The binder covered a patch of exposed strand and neighbouring loops, rich in basic side chains, on a CxxC motif-containing protein from Acidaminobacter. All structures and binding effects described here were predicted by computation, not measured in a laboratory.

Target sequence: MKLNSIKKEHKGSSDVQKIICKSCTAKCDMTYEFQTGQVAGNKCPRGEVYAKRYRPDAVKIRTYQLPVKNGHMKRLAVRTDSPISEDLSGVIEAELKSVALTAPIEAGEAVLTNVGGTGVALVATRKMPARHSV

Starting design, a 69-residue minibinder: QSEEYRKFHREMTEYQFKLYPELRKEPGKPISDKVLKKYLSKIEDENDKLELIDYVELNNEFMRELAKQ

In silico complex, binder last:
């Protein structure tokens, strides 16, 4: 298993992220727990909103535009099947530089799976009919 | 060419009109480069820009094909 050993060293550090609130002058020292979505350390509702939106290592559904062969439009937006970190998004983006899809494509279709060995699938955000019958 | 093509064009048009209502001001016409540039200058998200560019190309082709009838 030549590549997966480097992905296992930081398991504990990914459970919680520390965030300093910049919504007001209190500058609360907050934590965001990835497993639960819970925010702690905020003194007002603005802190919770801030932590969920502006955490540097936020995991979220990410979207990419991919070229489409034989489609009525040139590109199709696809999105990850689960929330992913920015680091993982970088791996996926690098893999996608050489990828093109082929119409027809159905909305919600998993157009790619296990992208870059990450276990992430990419699903179509809308349909893309074929321009010419194949 | 066909029913599926017309349905797709209609769906994409309705989607883009929700985002950019001023596109409705000239229904039944190709969208000009000047109008496209105006909207692109207001958009920050690169995916949204590319989607609008691709829609405009779809719409202008569709309108040109209708004009041949």
């Amino acid at each position: 298993m030549k590549l997966n050993s480097i992905k296992k060293e930081h398991k504990g550090s990914s459970d919680v992220q520390k965030i300093i609130c910049k919504s007001c002058t209190a500058k609360c020292d907050m934590t965001y727990e990835f497993q639960t979505g819970q925010v702690a350390g905020n003194k007002c509702p603005r802190g919770e909103v801030y932590a969920k939106r502006y955490r540097p290592d936020a995991v979220k559904i990410r979207t990419y535009q991919l070229p489409v062969k034989n489609g009525h439009m040139k590109r199709l937006a696809v999105r990850t099947d689960s929330p992913i970190s920015e680091d993982l998004s970088g791996v996926i983006e690098a893999e996608l530089k050489s990828v093109a899809l082929t119409a027809p494509i159905e909305a919600g279709e998993a157009v790619l799976t296990n992208v870059g060995g990450t276990g992430v699938a990419l699903v179509a955000t809308r349909k893309m009919p074929a321009r010419h019958s194949v | 060419q066909s029913e599926e093509y017309r349905k797709f064009h209609r769906e994409m048009t309705e989607y883009q009109f929700k985002l950019y209502p001023e596109l409705r001001k000239e229904p039944g016409k190709p969208i000009s480069d000047k109008v496209l540039k105006k909207y692109l200058s207001k958009i920050e998200d690169e995916n949204d820009k590319l989607e609008l560019i691709d829609y405009v190309e779809l719409n202008n082709e569709f309108m040109r094909e209708l004009a041949k009838q």

The binder met this patch with helices 1 and 4. Helix 1 lay along the target's H72, M73 and the loop from R126 to P129, while helix 4 ran past Q65, M73, K74, R75 and R131. Each mutant was made from the best design so far, the incumbent, and compared with it.

The mutant with E to W at position 4 and L to H at position 58 was predicted to bind the target far worse. Binder E4, on helix 1, had rested against target P129, and binder L58, on helix 4, against target M73. The mutant had no reliable placement on the target. Either the bulky tryptophan or the polar histidine could have been responsible.

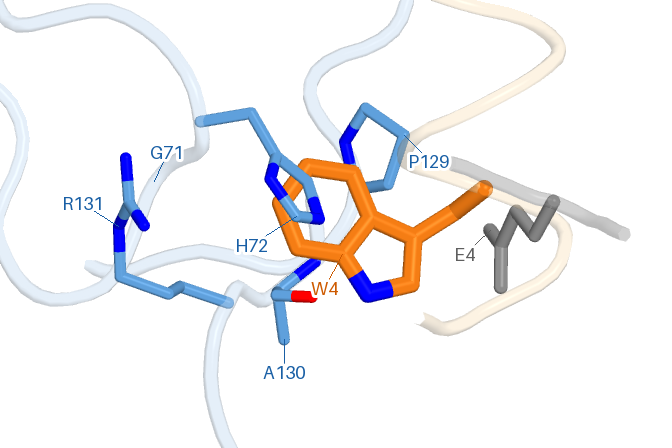
E to W at position 4, laid onto the earlier pose near target H72, P129 and R131, with the old side chain gray, the new one orange and target residues blue. The close-ups each come from a single predicted structure, whose polar contacts are dashed; the discussion ignores those that don't recur across predictions.

Predicted binding dropped sharply with Y to S at position 55, and no dependable complex emerged. This helix 4 tyrosine had only grazed target M73, so its contacts did not explain the loss. The ring may instead have supported the binder's own fold.

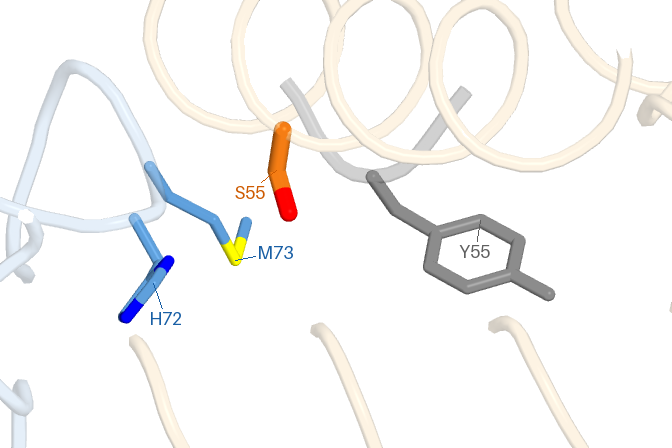
Y to S at position 55, laid onto the earlier pose beside target H72 and M73.

With F to M at position 8, the incumbent remained by far the better predicted binder. The phenylalanine, on helix 1, had packed against target H72, M73 and P129, whereas the methionine mutant could not be placed with confidence. Methionine is also hydrophobic, so the site probably depended on the shape of a flat, rigid ring.

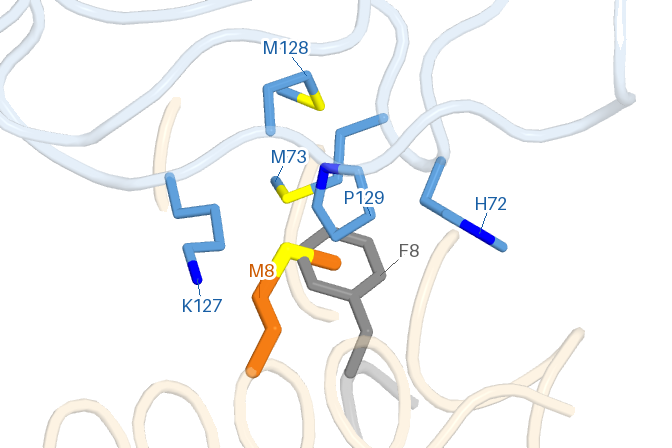
F to M at position 8, with target H72, M73, K127, M128 and P129.

Combining F to Q at position 8 with D to Y at position 54 greatly weakened predicted binding and left the binding mode uncertain. Binder D54, on helix 4, had touched target M73 and K74 and held R75 through both a salt bridge and a hydrogen bond to its backbone. Tyrosine removed that charge, and glutamine put a polar group in place of the F8 ring. Either might have sufficed.

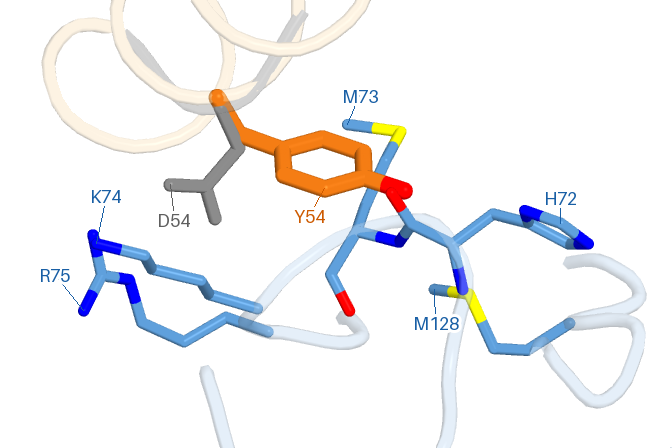
D to Y at position 54, laid onto the earlier pose near target M73, K74 and R75.

Once Y to R at position 15 and L to F at position 58 were made, the binder was expected to grip the target more tightly. Binder F58 kept the leucine's contact with target M73 and also reached H72. On helix 1, R15 lay against target R126 as the tyrosine had, despite their like charges. Elsewhere, binder N47 gained a backbone hydrogen bond to target Q65, and D54 packed against target R75. The broader ring was a plausible cause, though neither mutation was tested alone. Both were carried into the new incumbent.

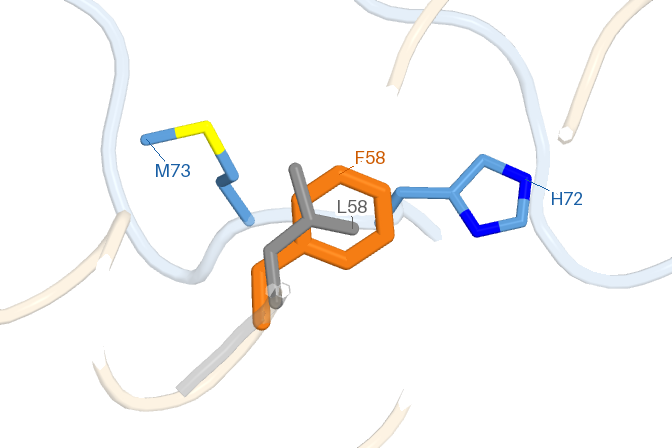
L to F at position 58, with target H72 and M73.

Pairing R to E at position 15 with D to Y at position 54 rendered the binder far less potent in the prediction. Binder E15 formed a salt bridge with target R126, but Y54 merely packed against target Q65 and R75, without the aspartate's salt bridge or hydrogen bond. Binder E51 gained a hydrogen bond to Q65, while N47 let go of Q65 and L50 of R75. The new charge pair apparently could not offset the disruption along helix 4.

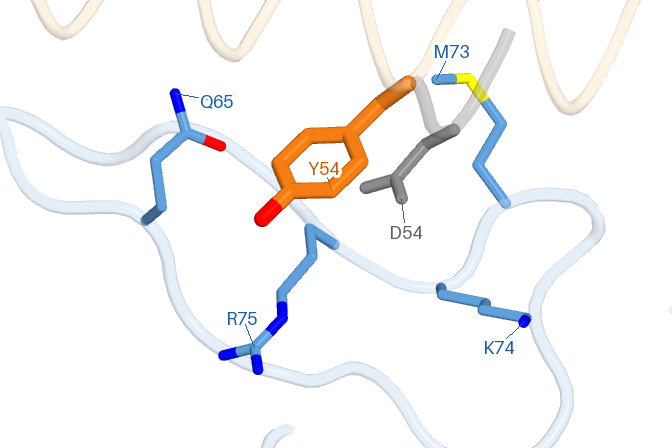
D to Y at position 54, with target Q65, M73, K74 and R75.

The mutant carrying L to E at position 50 and E to N at position 51 bound far worse in the model, with no trustworthy pose. On helix 4, L50 had packed against target Q65 and R75, and E51 had formed a salt bridge with target R126. Moving the acid along by one residue sacrificed both a nonpolar side chain and the original charge pair, and their effects could not be separated.

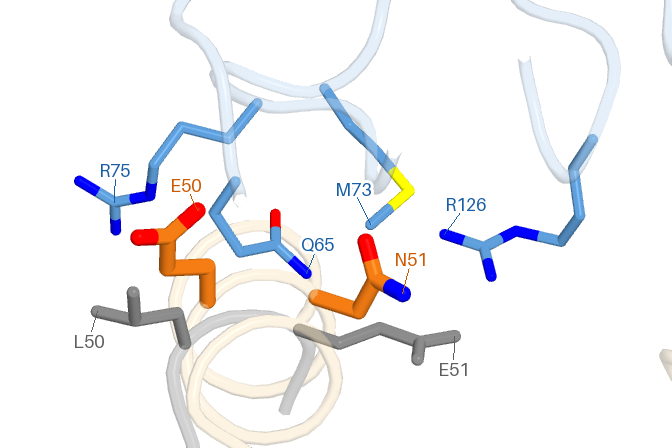
L to E at position 50 and E to N at position 51, laid onto the earlier pose near target Q65, M73, R75 and R126.

Computed binding fell steeply given E to R at position 57 and F to L at position 58, and the binder's position became uncertain. Binder E57, on helix 4, had paired with target K74, which an arginine would tend to repel. Leucine had served at position 58 in the starting design, but its return removed the ring that reached target H72. The two changes may have compounded each other.

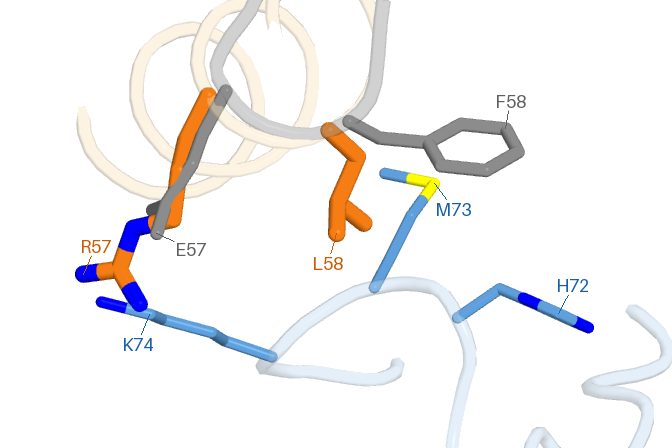
E to R at position 57 and F to L at position 58, laid onto the earlier pose near target H72, M73 and K74.

With G in place of M at position 12, the incumbent stayed the better predicted binder. The methionine, on helix 1, had packed against target M73, whereas glycine only brushed target R126. Binder F8 picked up R126 and E51 traded its R126 salt bridge for a hydrogen bond to target Q65, while the N47 hydrogen bond to Q65 and the packing of E57 on target K74 were lost. Glycine probably left a gap and may also have loosened the helix.

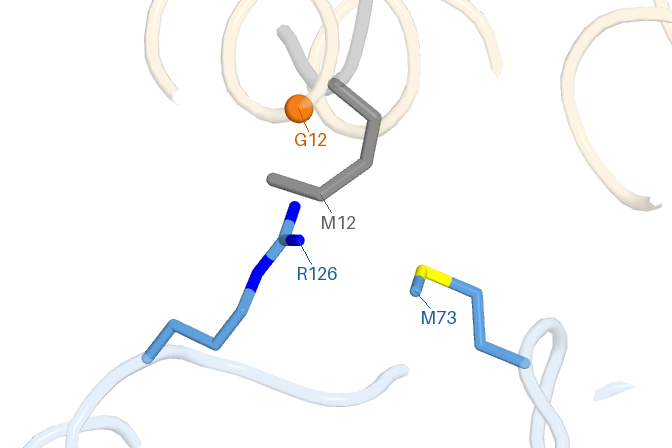
M to G at position 12, with target M73 and R126.

Together, E to D at position 4 and R to K at position 15 weakened modelled binding. The shorter D4 no longer held target P129, and K15 stayed near target R126 without packing against it. Both mutations conserved charge, which suggested that side-chain reach or shape mattered at one or both sites.

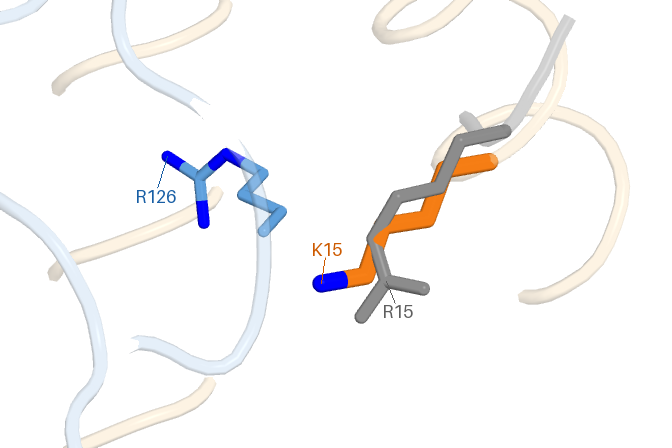
R to K at position 15, with target R126.

After E to L at position 4 and Y to R at position 55, the binder was expected to grip the target far more loosely, and no convincing complex was found. Binder E4 had lain against target P129, and Y55 at the edge of target M73. Since serine alone at position 55 had been very costly, loss of the tyrosine was a likely contributor, and the leucine's effect remained unknown.

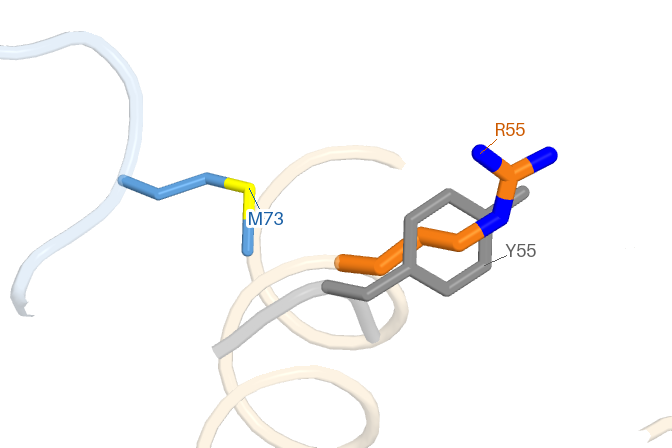
Y to R at position 55, laid onto the earlier pose beside target M73.

Changing E to V at position 51 and D to S at position 54 made the binder a much less potent one by prediction. These acids had formed salt bridges with target R126 and R75, respectively. Neither replacement made lasting contact, and the binder adopted a different pose, suggesting that one or both acids had helped fix it on the basic patch.

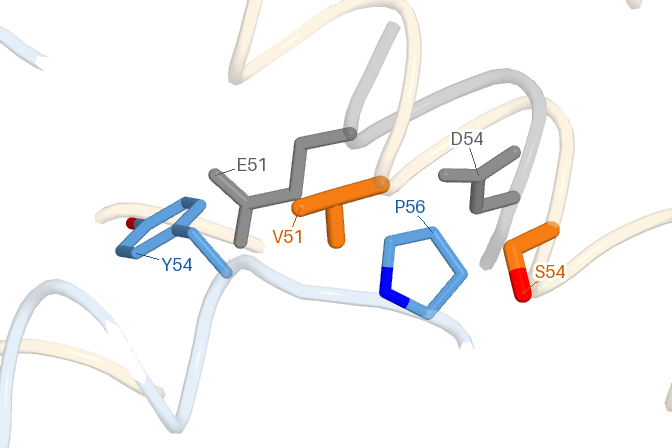
E to V at position 51 and D to S at position 54, with the old binder laid onto the new pose near the target's Y54 and P56.

The mutant with K to Y at position 7 and E to R at position 57 was predicted to bind worse. Binder K7, on helix 1, had sat near the like-charged target K127, and the tyrosine made no stable contact. Binder R57 still packed against target K74, but like charges replaced the salt bridge, the likelier source of the loss. The decline was smaller than when R57 had been accompanied by L58, hinting that the F58 ring was useful.

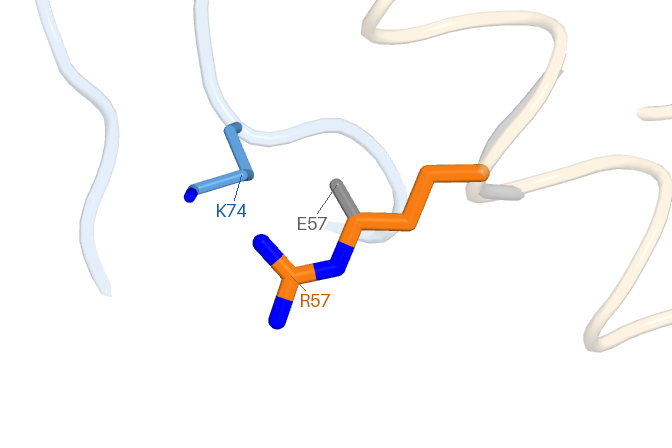
E to R at position 57, with target K74.

Predicted binding stayed about level with E to D at position 51. The shorter acid gave up the salt bridge to target R126 and hydrogen-bonded to target Q65, while binder F8 lost its packing on target M128 and R15 its packing on R126. That salt bridge therefore seemed replaceable when another polar contact formed. The incumbent was retained.

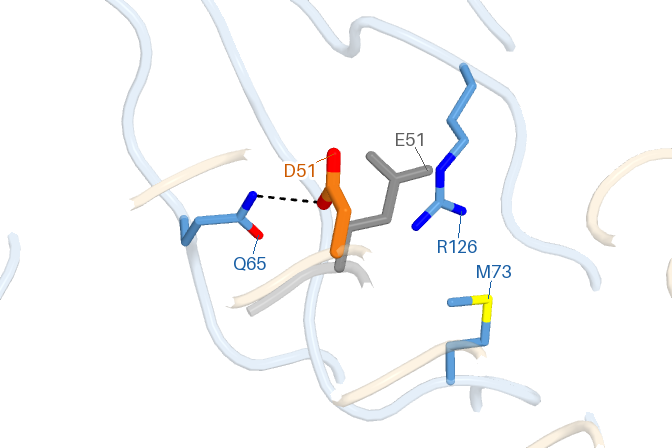
E to D at position 51, with target Q65, M73 and R126.

With N to W at position 47 and D to Y at position 54, the incumbent was by a wide margin the stronger computed binder. Binder N47, on helix 4, had packed against target Q65 and made a backbone hydrogen bond to it, and D54 had held target R75. The mutant found no secure pose. Every replacement of D54 had now accompanied a large loss, although always alongside another mutation.

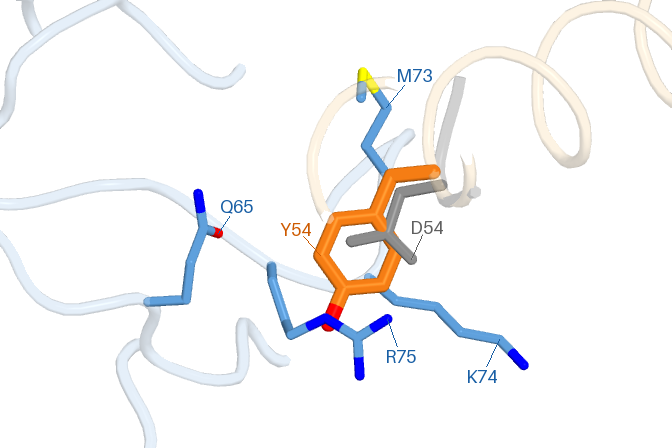
D to Y at position 54, laid onto the earlier pose near target Q65, M73, K74 and R75.

On its own, N to Y at position 47 weakened predicted binding. The tyrosine spread across target T63, Y64 and Q65 and hydrogen-bonded to target E93, but the backbone hydrogen bond to Q65 disappeared, as did the packing of binder L50 against it. The larger ring may have gained its contacts at the expense of how helix 4 was seated.

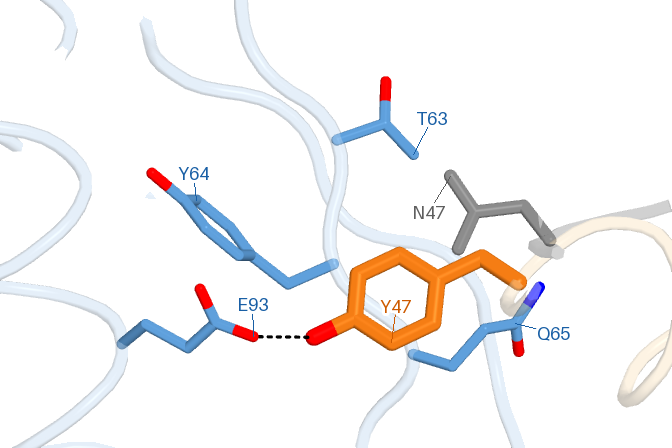
N to Y at position 47, with target T63, Y64, Q65 and E93.

Once Y to E at position 5 was made, the binder was expected to hold the target more tightly. The glutamate, on helix 1, packed against target H72 just as the tyrosine had, so the contacts offered no clear explanation. Added negative charge may have suited the basic surface. This mutant became the incumbent.

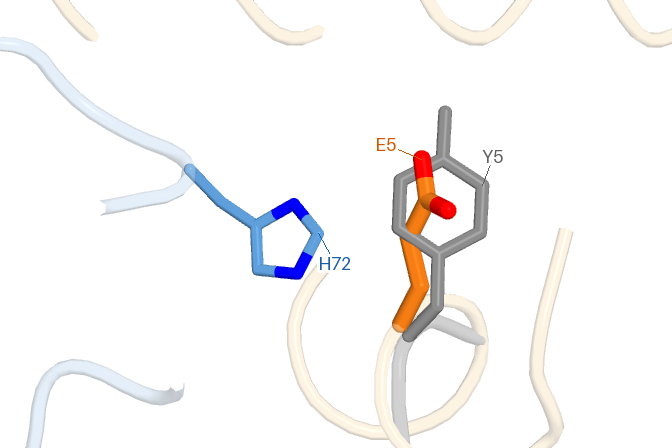
Y to E at position 5, with target H72.

Introducing E to D at position 22 and P to K at position 27 rendered the binder more potent in the model. Neither site, on helix 2 and in a loop respectively, made steady contact with the target before or after. Binder F8 gained packing against target K127, so the benefit may have come indirectly through the binder's shape. Both mutations were carried forward.

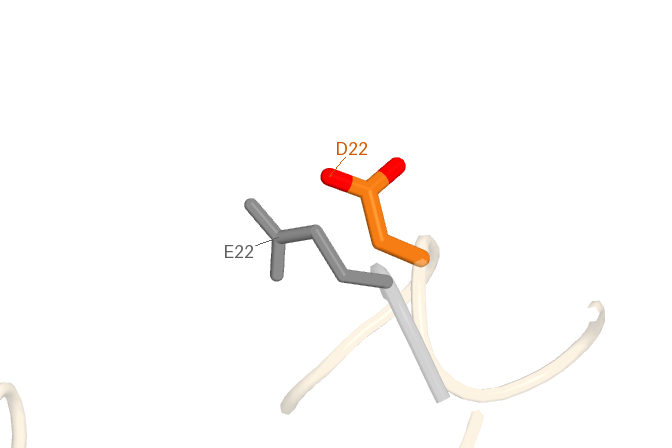
E to D at position 22, with no target residue near enough to be drawn.

The mutant with F to L at position 8 was predicted to bind far worse and could not be reliably positioned. In the incumbent, the ring had packed among target H72, M73, K127, M128 and P129. Like methionine, leucine kept the hydrophobic character without the flat aromatic face, which again pointed to shape as the requirement.

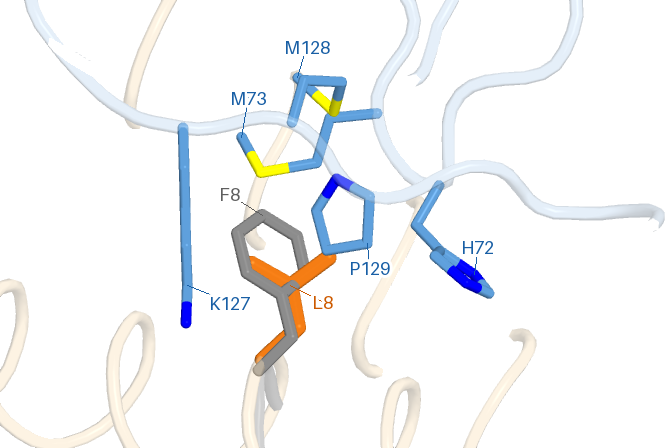
F to L at position 8, laid onto the earlier pose near target H72, M73, K127, M128 and P129.

The best design overall combined Y to E at position 5, Y to R at position 15, E to D at position 22, P to K at position 27 and L to F at position 58. It was predicted to bind far better than the starting design, through a confidently modelled interface.

Final sequence: QSEEERKFHREMTERQFKLYPDLRKEKGKPISDKVLKKYLSKIEDENDKLELIDYVEFNNEFMRELAKQ

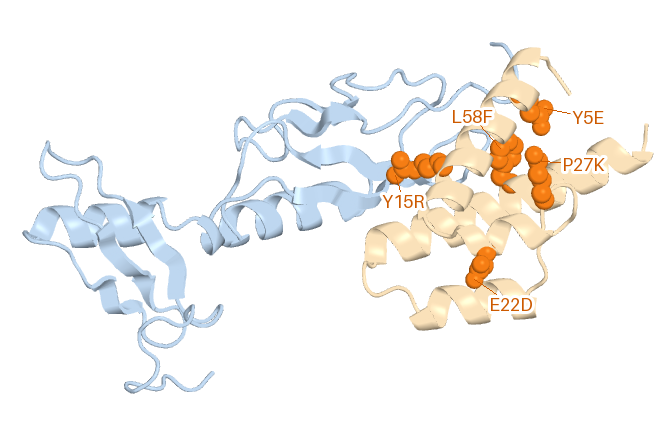
The whole final complex, with the target pale blue, the binder pale orange and side chains that differ from the start as orange spheres.

The predictions favored a hydrophobic centre over the target's H72, M73 and P129, with phenylalanine at binder position 8, methionine at 12 and, less certainly, phenylalanine at 58. Around it they favored acids facing the target's basic residues, above all D54 against R75 and E57 against K74, although that evidence came from double mutants. Binder E11 and E61 paired with target K127 and R131 but were never varied. Position 51 accepted either acid, and glutamate was preferred to tyrosine at position 5. The best design also kept N47 and L50 against target Q65, E4 against P129 and R15 against R126, along with Y55 despite its slight contact.

The changes to avoid, on these predictions, were non-aromatic residues at binder position 8, glycine at 12, bulky rings at 47, loss of the aspartate at 54 or the tyrosine at 55, and positive charge at 57.